User: How can a small binder grip a site that mixes an exposed, greasy strand with charged and polar patches? The target is a GFA family protein from a Deltaproteobacteria bacterium.

Target: MSTGLKGRCLCGGVRYACSGPLSQVARCYCVQCRKASGGECATNAMVARGTFRILSGGDLLREFESSPGQMRVFCGQCGSPVYKRYANDPEAIRIRTGLLDDPIDEMPQLQVFVSRLPFTIVDASDPELRARRRPSGQTLVAFVLAPFVTADQPKSRRALEPSGRNRASR

Starting minibinder: GLPIIIRPGPNGELIIPAFVGEDETVEDFRKRLIKELKKFLKKNPDNEIAKRFLKDVEDPKFLYDLLIKQ

The two are predicted to dock like this:
């Protein structure tokens, strides 16, 4: 498990470090995550706020309140989603792991909402948001839980990745 | 109640399609999910994925964060 993970947005203007562990590393296929990322899912991880630090480019950050009290923070220059923060849980943030320059290869992977691309769970799972639930009345939550993974290393060609010296630039 | 299905996947996963009701809170759903996971584990006592997920889901913050804070 790597410590001191580094990340950056597409333009490189926003740079950050995470010194603590990631938890709940999950692929989310909900509508908000798809629209925010422009892909079929977002891969997100929970981090304690005290272990996350903007190294540079904090003035480029912009916020969008995608649900009451939940702010999606992104680079205002290039649009890269960086993290999500919560008014009711100020000690936690959820980073978008696609911006990390280091691999996350030792954490179990969770997938949620895998089979339901055109709907969102926001209406069903937040008590305050339940009042906005669609008249159809049901939300499919689909969990896919992978087996725990040990490091997957080719026997003879590990040297293709320079170990420990310049990983972020590779 | 609405169905929660727990089944193996083709690559060793555990796949859990679950329907959440119109008026069902995350806490209500969590209780149903715990009940179904315990039922699954009675029939499949050596399933390590289900054991770990049950332990996680028994923490109310875990499921709320996973479903709401994406």
């Amino acid at each position: 498990m790597s410590t001191g993970l580094k990340g950056r947005c597409l333009c490189g203007g926003v740079r950050y470090a995470c010194s603590g562990p990631l938890s709940q590393v999950a692929r989310c296929y909900c509508v908000q995550c798809r629209k925010a990322s422009g892909g079929e899912c977002a891969t997100n991880a929970m981090v304690a706020r005290g272990t996350f630090r903007i190294l540079s480019g904090g003035d480029l950050l912009r916020e969008f309140e995608s649900s009451p009290g939940q702010m999606r923070v992104f680079c205002g220059q290039c649009g890269s989603p960086v993290y999500k923060r919560y008014a009711n849980d100020p000690e936690a943030i959820r980073i978008r792991t696609g911006l990390l320059d280091d691999p996350i290869d030792e954490m179990p992977q969770l997938q949620v909402f895998v089979s339901r691309l055109p709907f969102t769970i926001v209406d069903a799972s937040d008590p305050e948001l339940r009042a906005r639930r669609r008249p159809s009345g049901q939300t499919l939550v689909a969990f896919v839980l992978a087996p725990f993974v040990t490091a997957d290393q080719p026997k003879s060609r590990r040297a293709l990745e320079p170990s420990g010296r310049n990983r972020a630039s590779r | 109640g609405l169905p929660i299905i727990i089944r193996p996947g083709p690559n060793g996963e555990l796949i859990i399609p679950a329907f959440v009701g119109e008026d069902e809170t995350v806490e209500d759903f969590r209780k149903r999910l715990i009940k179904e996971l315990k039922k699954f584990l009675k029939k499949n006592p050596d399933n390590e994925i289900a054991k770990r997920f049950l332990k996680d889901v028994e923490d109310p913050k875990f499921l709320y964060d996973l479903l709401i804070k994406q």

Expert: It has to satisfy backbone hydrogen bonds, cover nonpolar side chains and accommodate charges at once. Here the binder's second strand pairs with the target's Thr139 to Leu145, its helices gather around target Phe143, and its C-terminal end reaches target Asp89 and Arg94. Every structure and binding outcome discussed here is computed rather than measured.

User: What happens with binder Leu2 to Asn and Lys69 to Glu?

Expert: This candidate is less likely to bind, by the model. In the parent sequence, Leu2 rests on target Gln138, while Lys69 lies against target Met46 and Tyr86 and forms a salt bridge with Asp89. Reversing that charge could create repulsion, but the candidate cannot be placed reliably, and either substitution may be responsible.

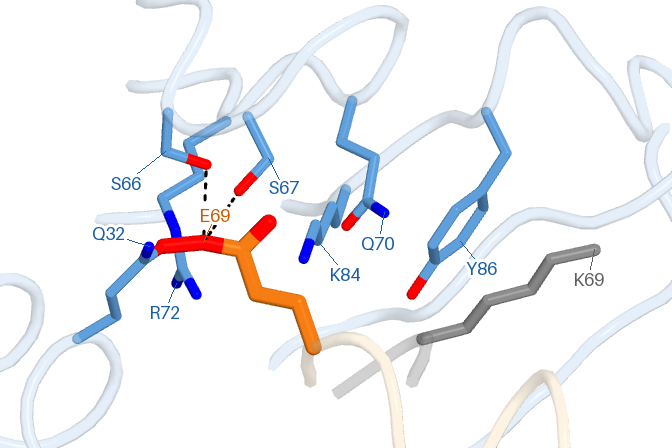
Binder Lys69 to Glu near target Lys84 and Tyr86, with the old side chain gray, the new one orange and target residues blue. These views use one predicted model apiece and draw its polar contacts as dashes; some don't hold up in repeat predictions, and the text doesn't count them.

User: And Leu14 to Met, in the second strand?

Expert: The predicted chance of binding is about the same. Methionine, also nonpolar, keeps both the backbone hydrogen bond and the side-chain contact with target Leu145. The parent sequence stays.

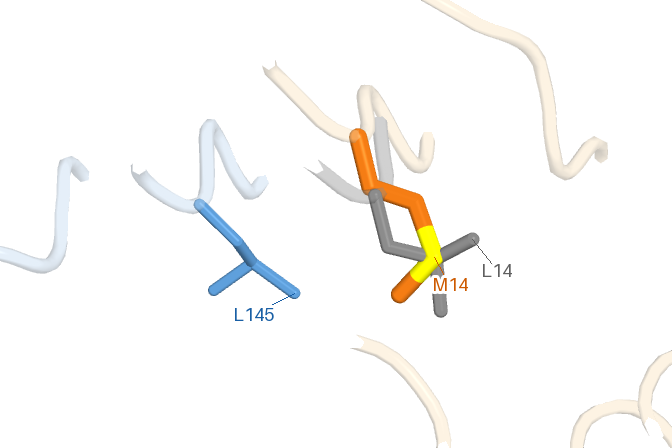
Binder Leu14 to Met beside target Leu145.

User: How about Gly12 to Met with Leu67 to Lys?

Expert: The model makes this pair far less likely to bind. Gly12 only grazes target Pro147, whereas Leu67 nestles against target Phe113, Ile121 and Phe143. Burying a charge there would plausibly be costly, though Met12 may contribute and no dependable arrangement emerges.

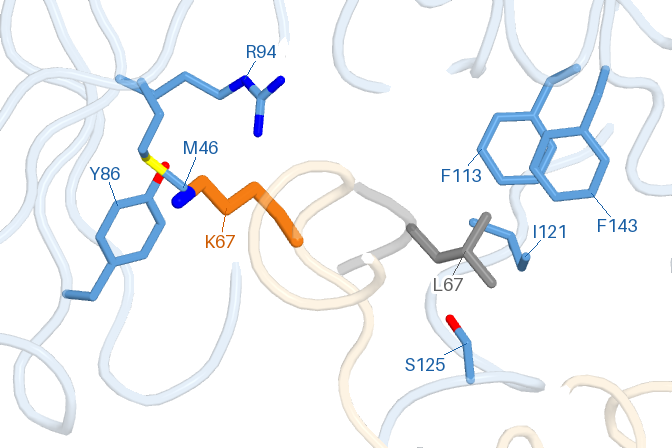
Binder Leu67 to Lys, overlaid on the parent's pose, near target Phe113, Ile121 and Phe143.

User: What does Ile15 to Leu do?

Expert: It leaves the predicted likelihood of binding essentially unchanged. Isoleucine brushes target Phe143, and leucine settles against Val144. That contact brings no evident advantage, so Ile15 remains.

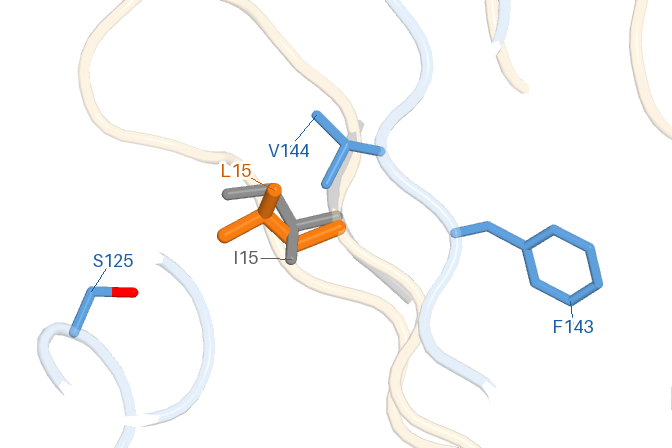
Binder Ile15 to Leu near target Phe143 and Val144.

User: What about Val26 to Leu and Ile49 to Val, in the first and second helices?

Expert: By the model, binding is about as likely as before. Neither residue at 26 holds a target contact, and the smaller Val49 still reaches target Leu145 and Pro147. Binder Leu67 picks up target Val141, while Leu2 leaves target Gln138. Neither substitution is kept.

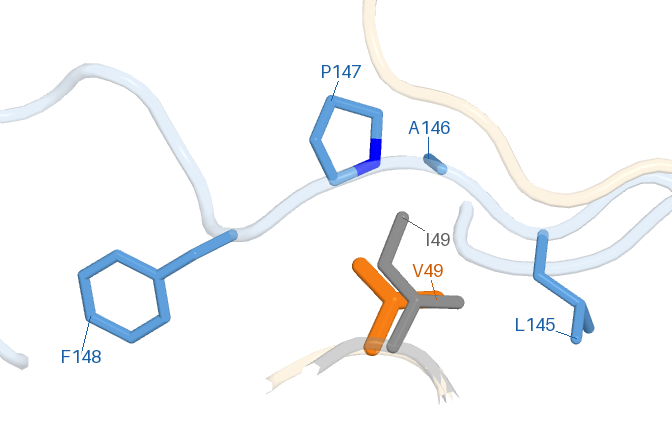
Binder Ile49 to Val beside target Leu145 and Pro147.

User: And Gly21 to Ala?

Expert: The candidate is neither more nor less likely to bind, by the model. Glycine skims target Gly137, and alanine skims Gly137 and Gln138. A methyl group seems to fit at this strand end without adding much, and the parent sequence stands.

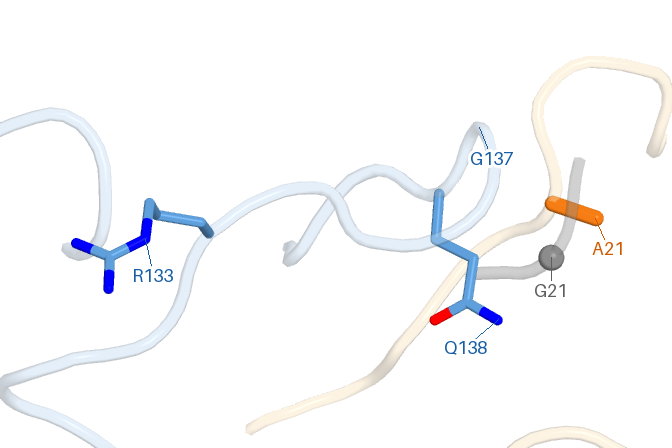
Binder Gly21 to Ala near target Gly137 and Gln138.

User: How do Ala18 to His and Leu63 to Trp fare?

Expert: Together they are predicted to make binding less likely. Ala18 hydrogen bonds to the backbone of target Val141; histidine loses that bond, and binder Val20 loses its bond to target Thr139. Trp63 still meets target Phe143, but binder Leu67 no longer does. Added bulk at either position may disturb the strand pairing.

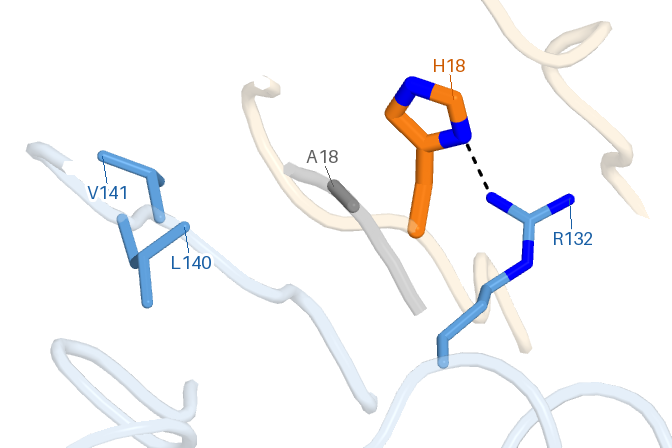
Binder Ala18 to His near target Arg132, Leu140 and Val141.

User: What about Phe53 to Trp, in the second helix?

Expert: The modelled odds of binding hardly move. Tryptophan keeps target Phe143 and Leu145 and extends to Leu110, but binder Leu33 loses Phe143. The gain and loss may cancel, and Phe53 stays.

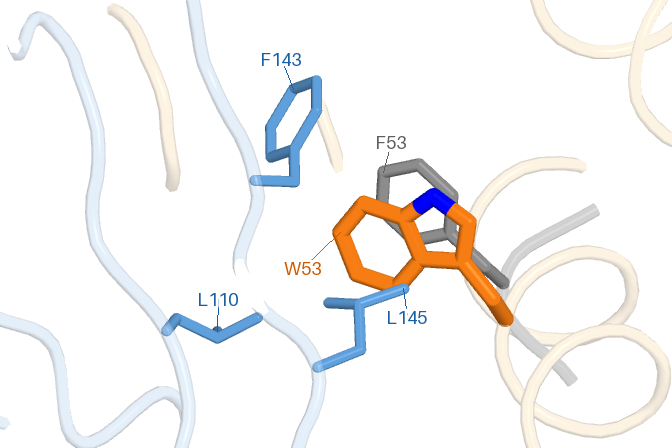
Binder Phe53 to Trp among target Leu110, Phe143 and Leu145.

User: And Phe29 to Leu with Phe62 to Trp?

Expert: This candidate is more likely to bind, by the model, and becomes the parent sequence. Phe29 lies on target Phe143, whereas Leu29 just grazes Val141. In the third helix, Trp62 keeps the packing and backbone hydrogen bond with target Gln24 and adds Leu110. Binder Ile15 also gains target Val144, while Leu67 gives up target Phe113. The larger ring may cover more nonpolar surface, but neither substitution can claim the credit alone.

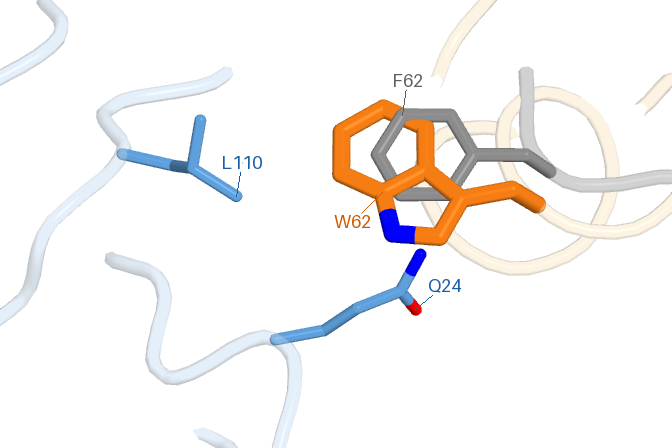
Binder Phe62 to Trp beside target Gln24 and Leu110.

User: What comes of Phe53 to Tyr and Leu66 to Thr?

Expert: Binding becomes much less likely in the prediction. Tyr53 retains target Phe143 and Leu145. Leu66 sits among target Gln24, Leu110, Val112 and Phe143, but threonine instead hydrogen bonds to Gln24 and touches Ser163, and the binder shifts. Losing that hydrophobic contact is a plausible cause, though the tyrosine may share the blame.

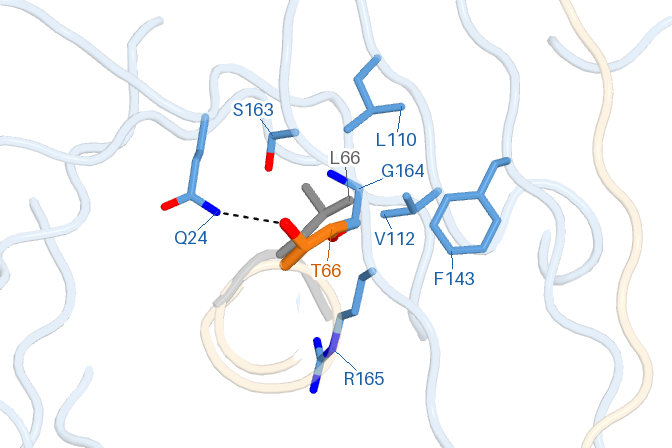
Binder Leu66 to Thr near target Gln24, Leu110, Val112 and Phe143.

User: How about Ile16 to Val and Ala18 to Gly?

Expert: The model rates this pair less likely to bind. Val16 preserves the packing and backbone bond with target Phe143, but Gly18 loses the bond to target Val141. Further along, binder Phe19 comes away from target Arg134. Glycine's flexibility may loosen the strand, although the smaller valine could also matter.

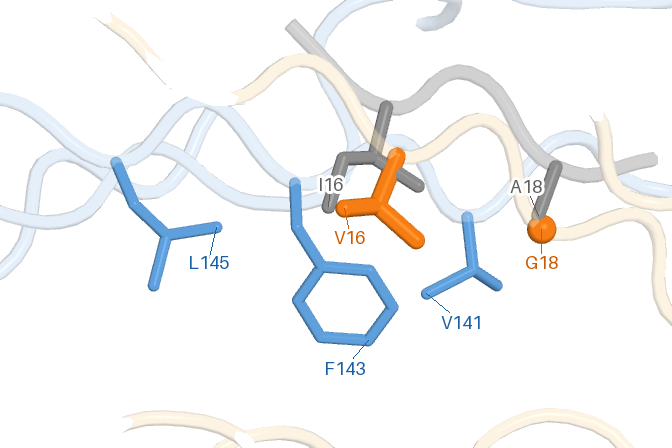
Binder Ile16 to Val and Ala18 to Gly along target Val141 and Phe143.

User: And Pro8 to Gly with Phe53 to Tyr?

Expert: The result is less likely to bind, by the model. Position 8 has no lasting target contact either way. Tyr53 keeps target Phe143 and Leu145, while binder Leu67 trades target Phe143 for Phe113. A hydroxyl may suit this greasy patch poorly, or glycine may loosen the first strand; the contacts do not decide it.

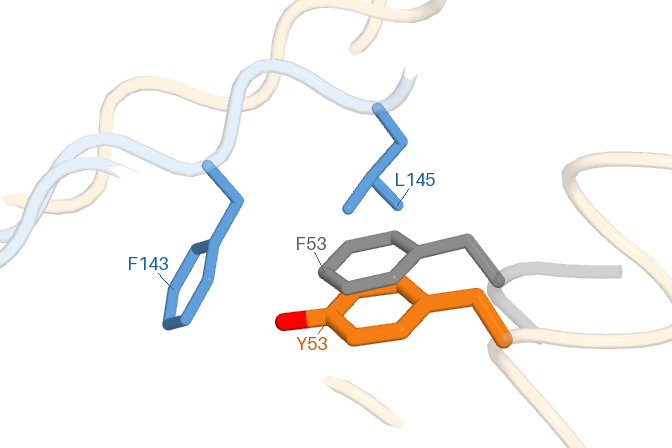
Binder Phe53 to Tyr beside target Phe143 and Leu145.

User: What does Asp65 to Tyr do in the third helix?

Expert: It lowers the predicted likelihood of binding. Asp65 sits near the like charge of target Asp89, and tyrosine replaces that with a hydrogen bond while keeping target Met46 and Arg94. However, binder Lys61 loses its salt bridge to Asp89, and binder Gln70 leaves Arg94. Relieving one repulsion apparently disrupts the surrounding network.

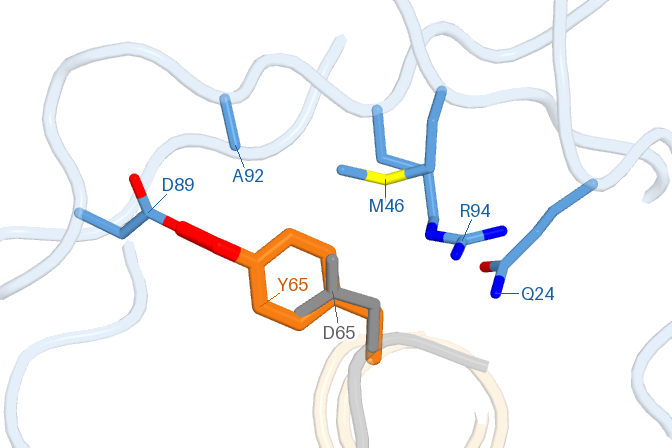
Binder Asp65 to Tyr near target Met46, Asp89 and Arg94.

User: What about Leu14 to Gln and Leu66 to Pro?

Expert: By the model, this candidate is far less likely to bind. In the parent sequence, Leu14 pairs with the backbone of target Leu145, and Leu66 covers target Leu110, Val112 and Phe143. No trustworthy placement is found for the candidate. Proline could distort the third helix and forfeit that packing, but the effect of Gln14 cannot be separated.

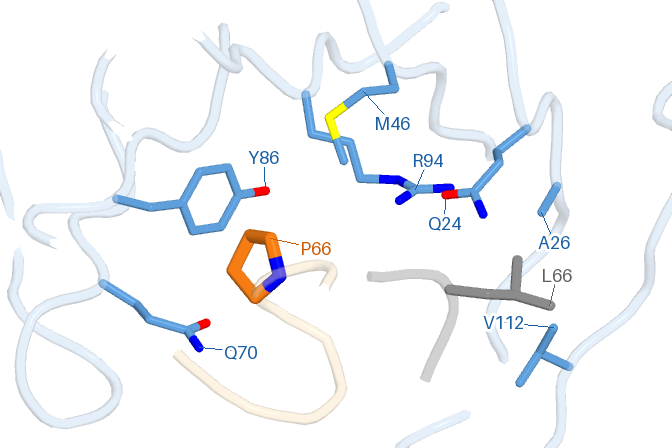
Binder Leu66 to Pro, overlaid on the parent's pose, near target Gln24, Met46 and Val112.

User: And Lys61 to Glu?

Expert: The computed chance of binding falls. Lysine forms a salt bridge with target Asp89, whereas glutamate finds no steady partner. Binder Glu22 also loses its backbone bond to target Gly137. This single substitution suggests that a positive charge suits position 61.

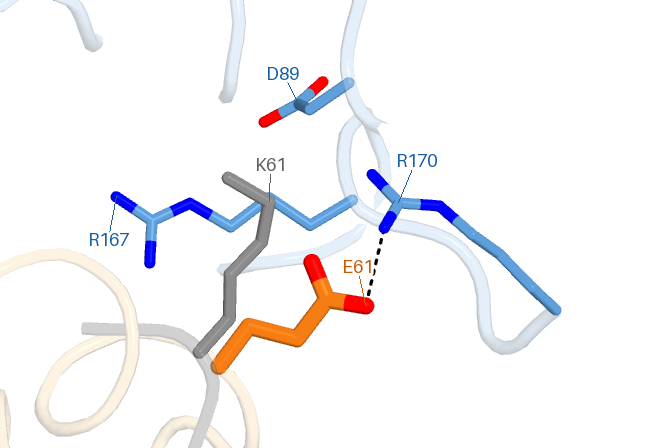
Binder Lys61 to Glu with target Asp89, Arg167 and Arg170.

User: How does Ile5 to Thr fare, in the first strand?

Expert: The model finds it more likely to bind, so Thr5 joins the parent sequence. Isoleucine has no stable target contact, while threonine hydrogen bonds to target Glu128. Threonine keeps a branched shape that suits strands, and its hydroxyl probably fits this acidic patch better.

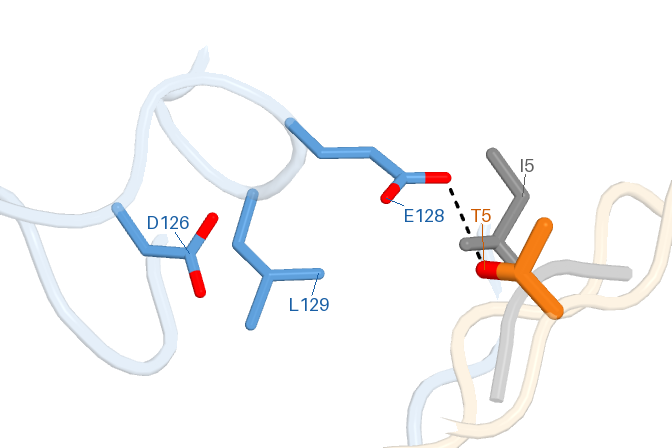
Binder Ile5 to Thr near target Asp126, Glu128 and Leu129.

User: What about Phe19 to Pro?

Expert: That candidate is less likely to bind, by the model. Phenylalanine lies against target Arg134 and Leu140, but proline reaches only Leu140. The lost ring contact and proline's poor fit in a paired strand may both count.

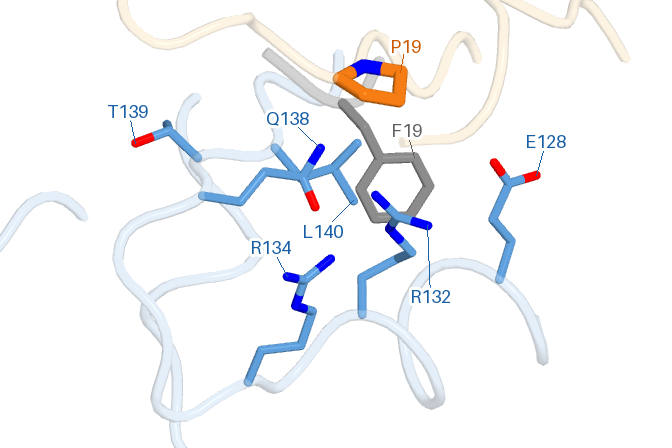
Binder Phe19 to Pro near target Arg134 and Leu140.

User: And Pro17 to Leu with Glu36 to Asp?

Expert: Predicted binding becomes more likely, and both substitutions enter the parent sequence. Pro17 rests on target Glu128, whereas leucine meets the nonpolar Leu129 and Ala142, and binder Phe19 gains target Gln138. Position 36, in the first helix, stays clear of the target. The contacts point toward Leu17, though its effect is not isolated.

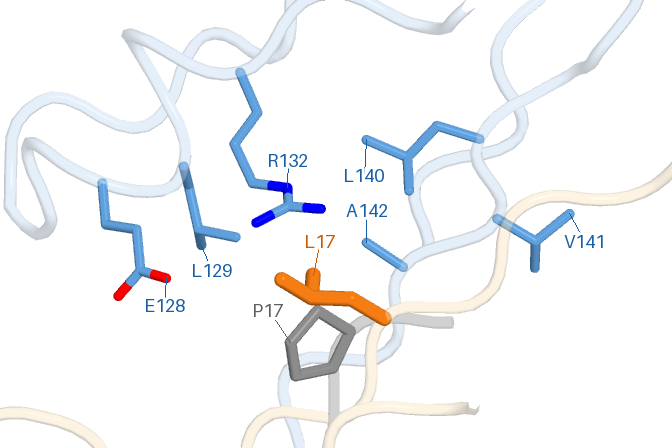
Binder Pro17 to Leu near target Glu128, Leu129 and Ala142.

User: What happens with binder Leu14 to Phe and Asn44 to Gly?

Expert: The pair is much less likely to bind, by the model. Phe14 keeps the backbone bond to target Leu145 and adds side-chain packing there, while loop position 44 makes no steady contact before or after. The contacts do not explain the drop.

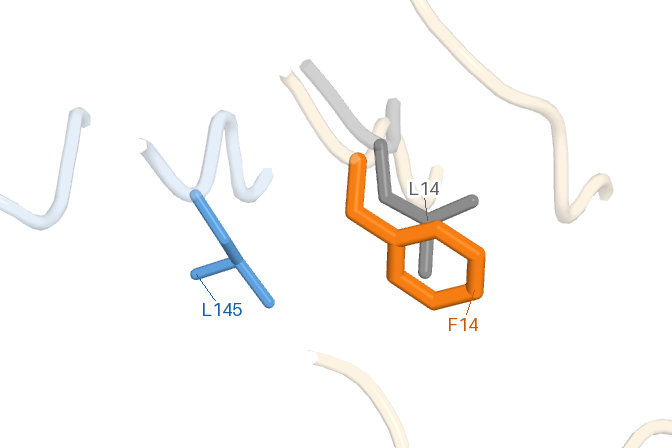
Binder Leu14 to Phe beside target Leu145.

User: Which design comes out best, and what does this target want?

Expert: The best carries Ile5 to Thr, Pro17 to Leu, Phe29 to Leu, Glu36 to Asp and Phe62 to Trp. By the model, it is far more likely to bind than the start, with a confidently predicted interface.

Final minibinder: GLPITIRPGPNGELIILAFVGEDETVEDLRKRLIKDLKKFLKKNPDNEIAKRFLKDVEDPKWLYDLLIKQ

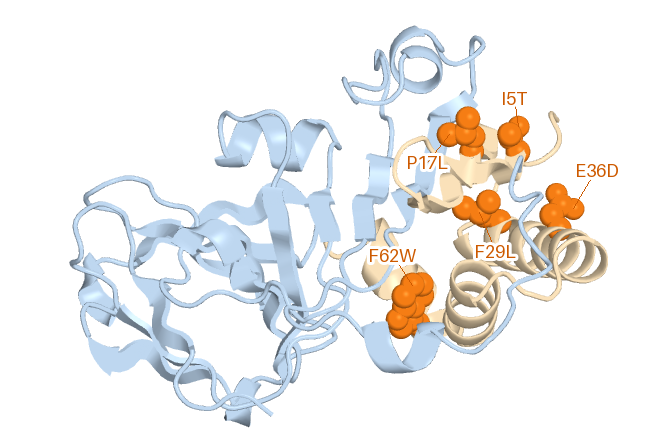
The final complex, with the target pale blue, the binder pale orange and the changed side chains as orange spheres.

The predictions favor a strand whose Leu14, Ile16, Ala18 and Val20 pair with target Leu145, Phe143, Val141 and Thr139, with nonpolar Leu17 and aromatic Phe19 alongside. They favor hydrophobic cover for target Phe143 from binder Leu33, Phe53, Leu63, Leu66 and Leu67, with Trp62 reaching target Leu110.

At the edges, they favor positive Lys61 and Lys69 near target Asp89, retaining binder Asp65, and polar side chains facing target Asp126 and Glu128. In the final model, binder Arg7 forms salt bridges with those two residues, while Thr5's hydrogen bond is no longer evident.

The predictions disfavor Pro19, Glu61 and Tyr65 in the binder. Less certainly, since these changes come in pairs, they argue against Gly or His at 18, Tyr at 53, Thr or Pro at 66, Lys at 67 and Glu at 69.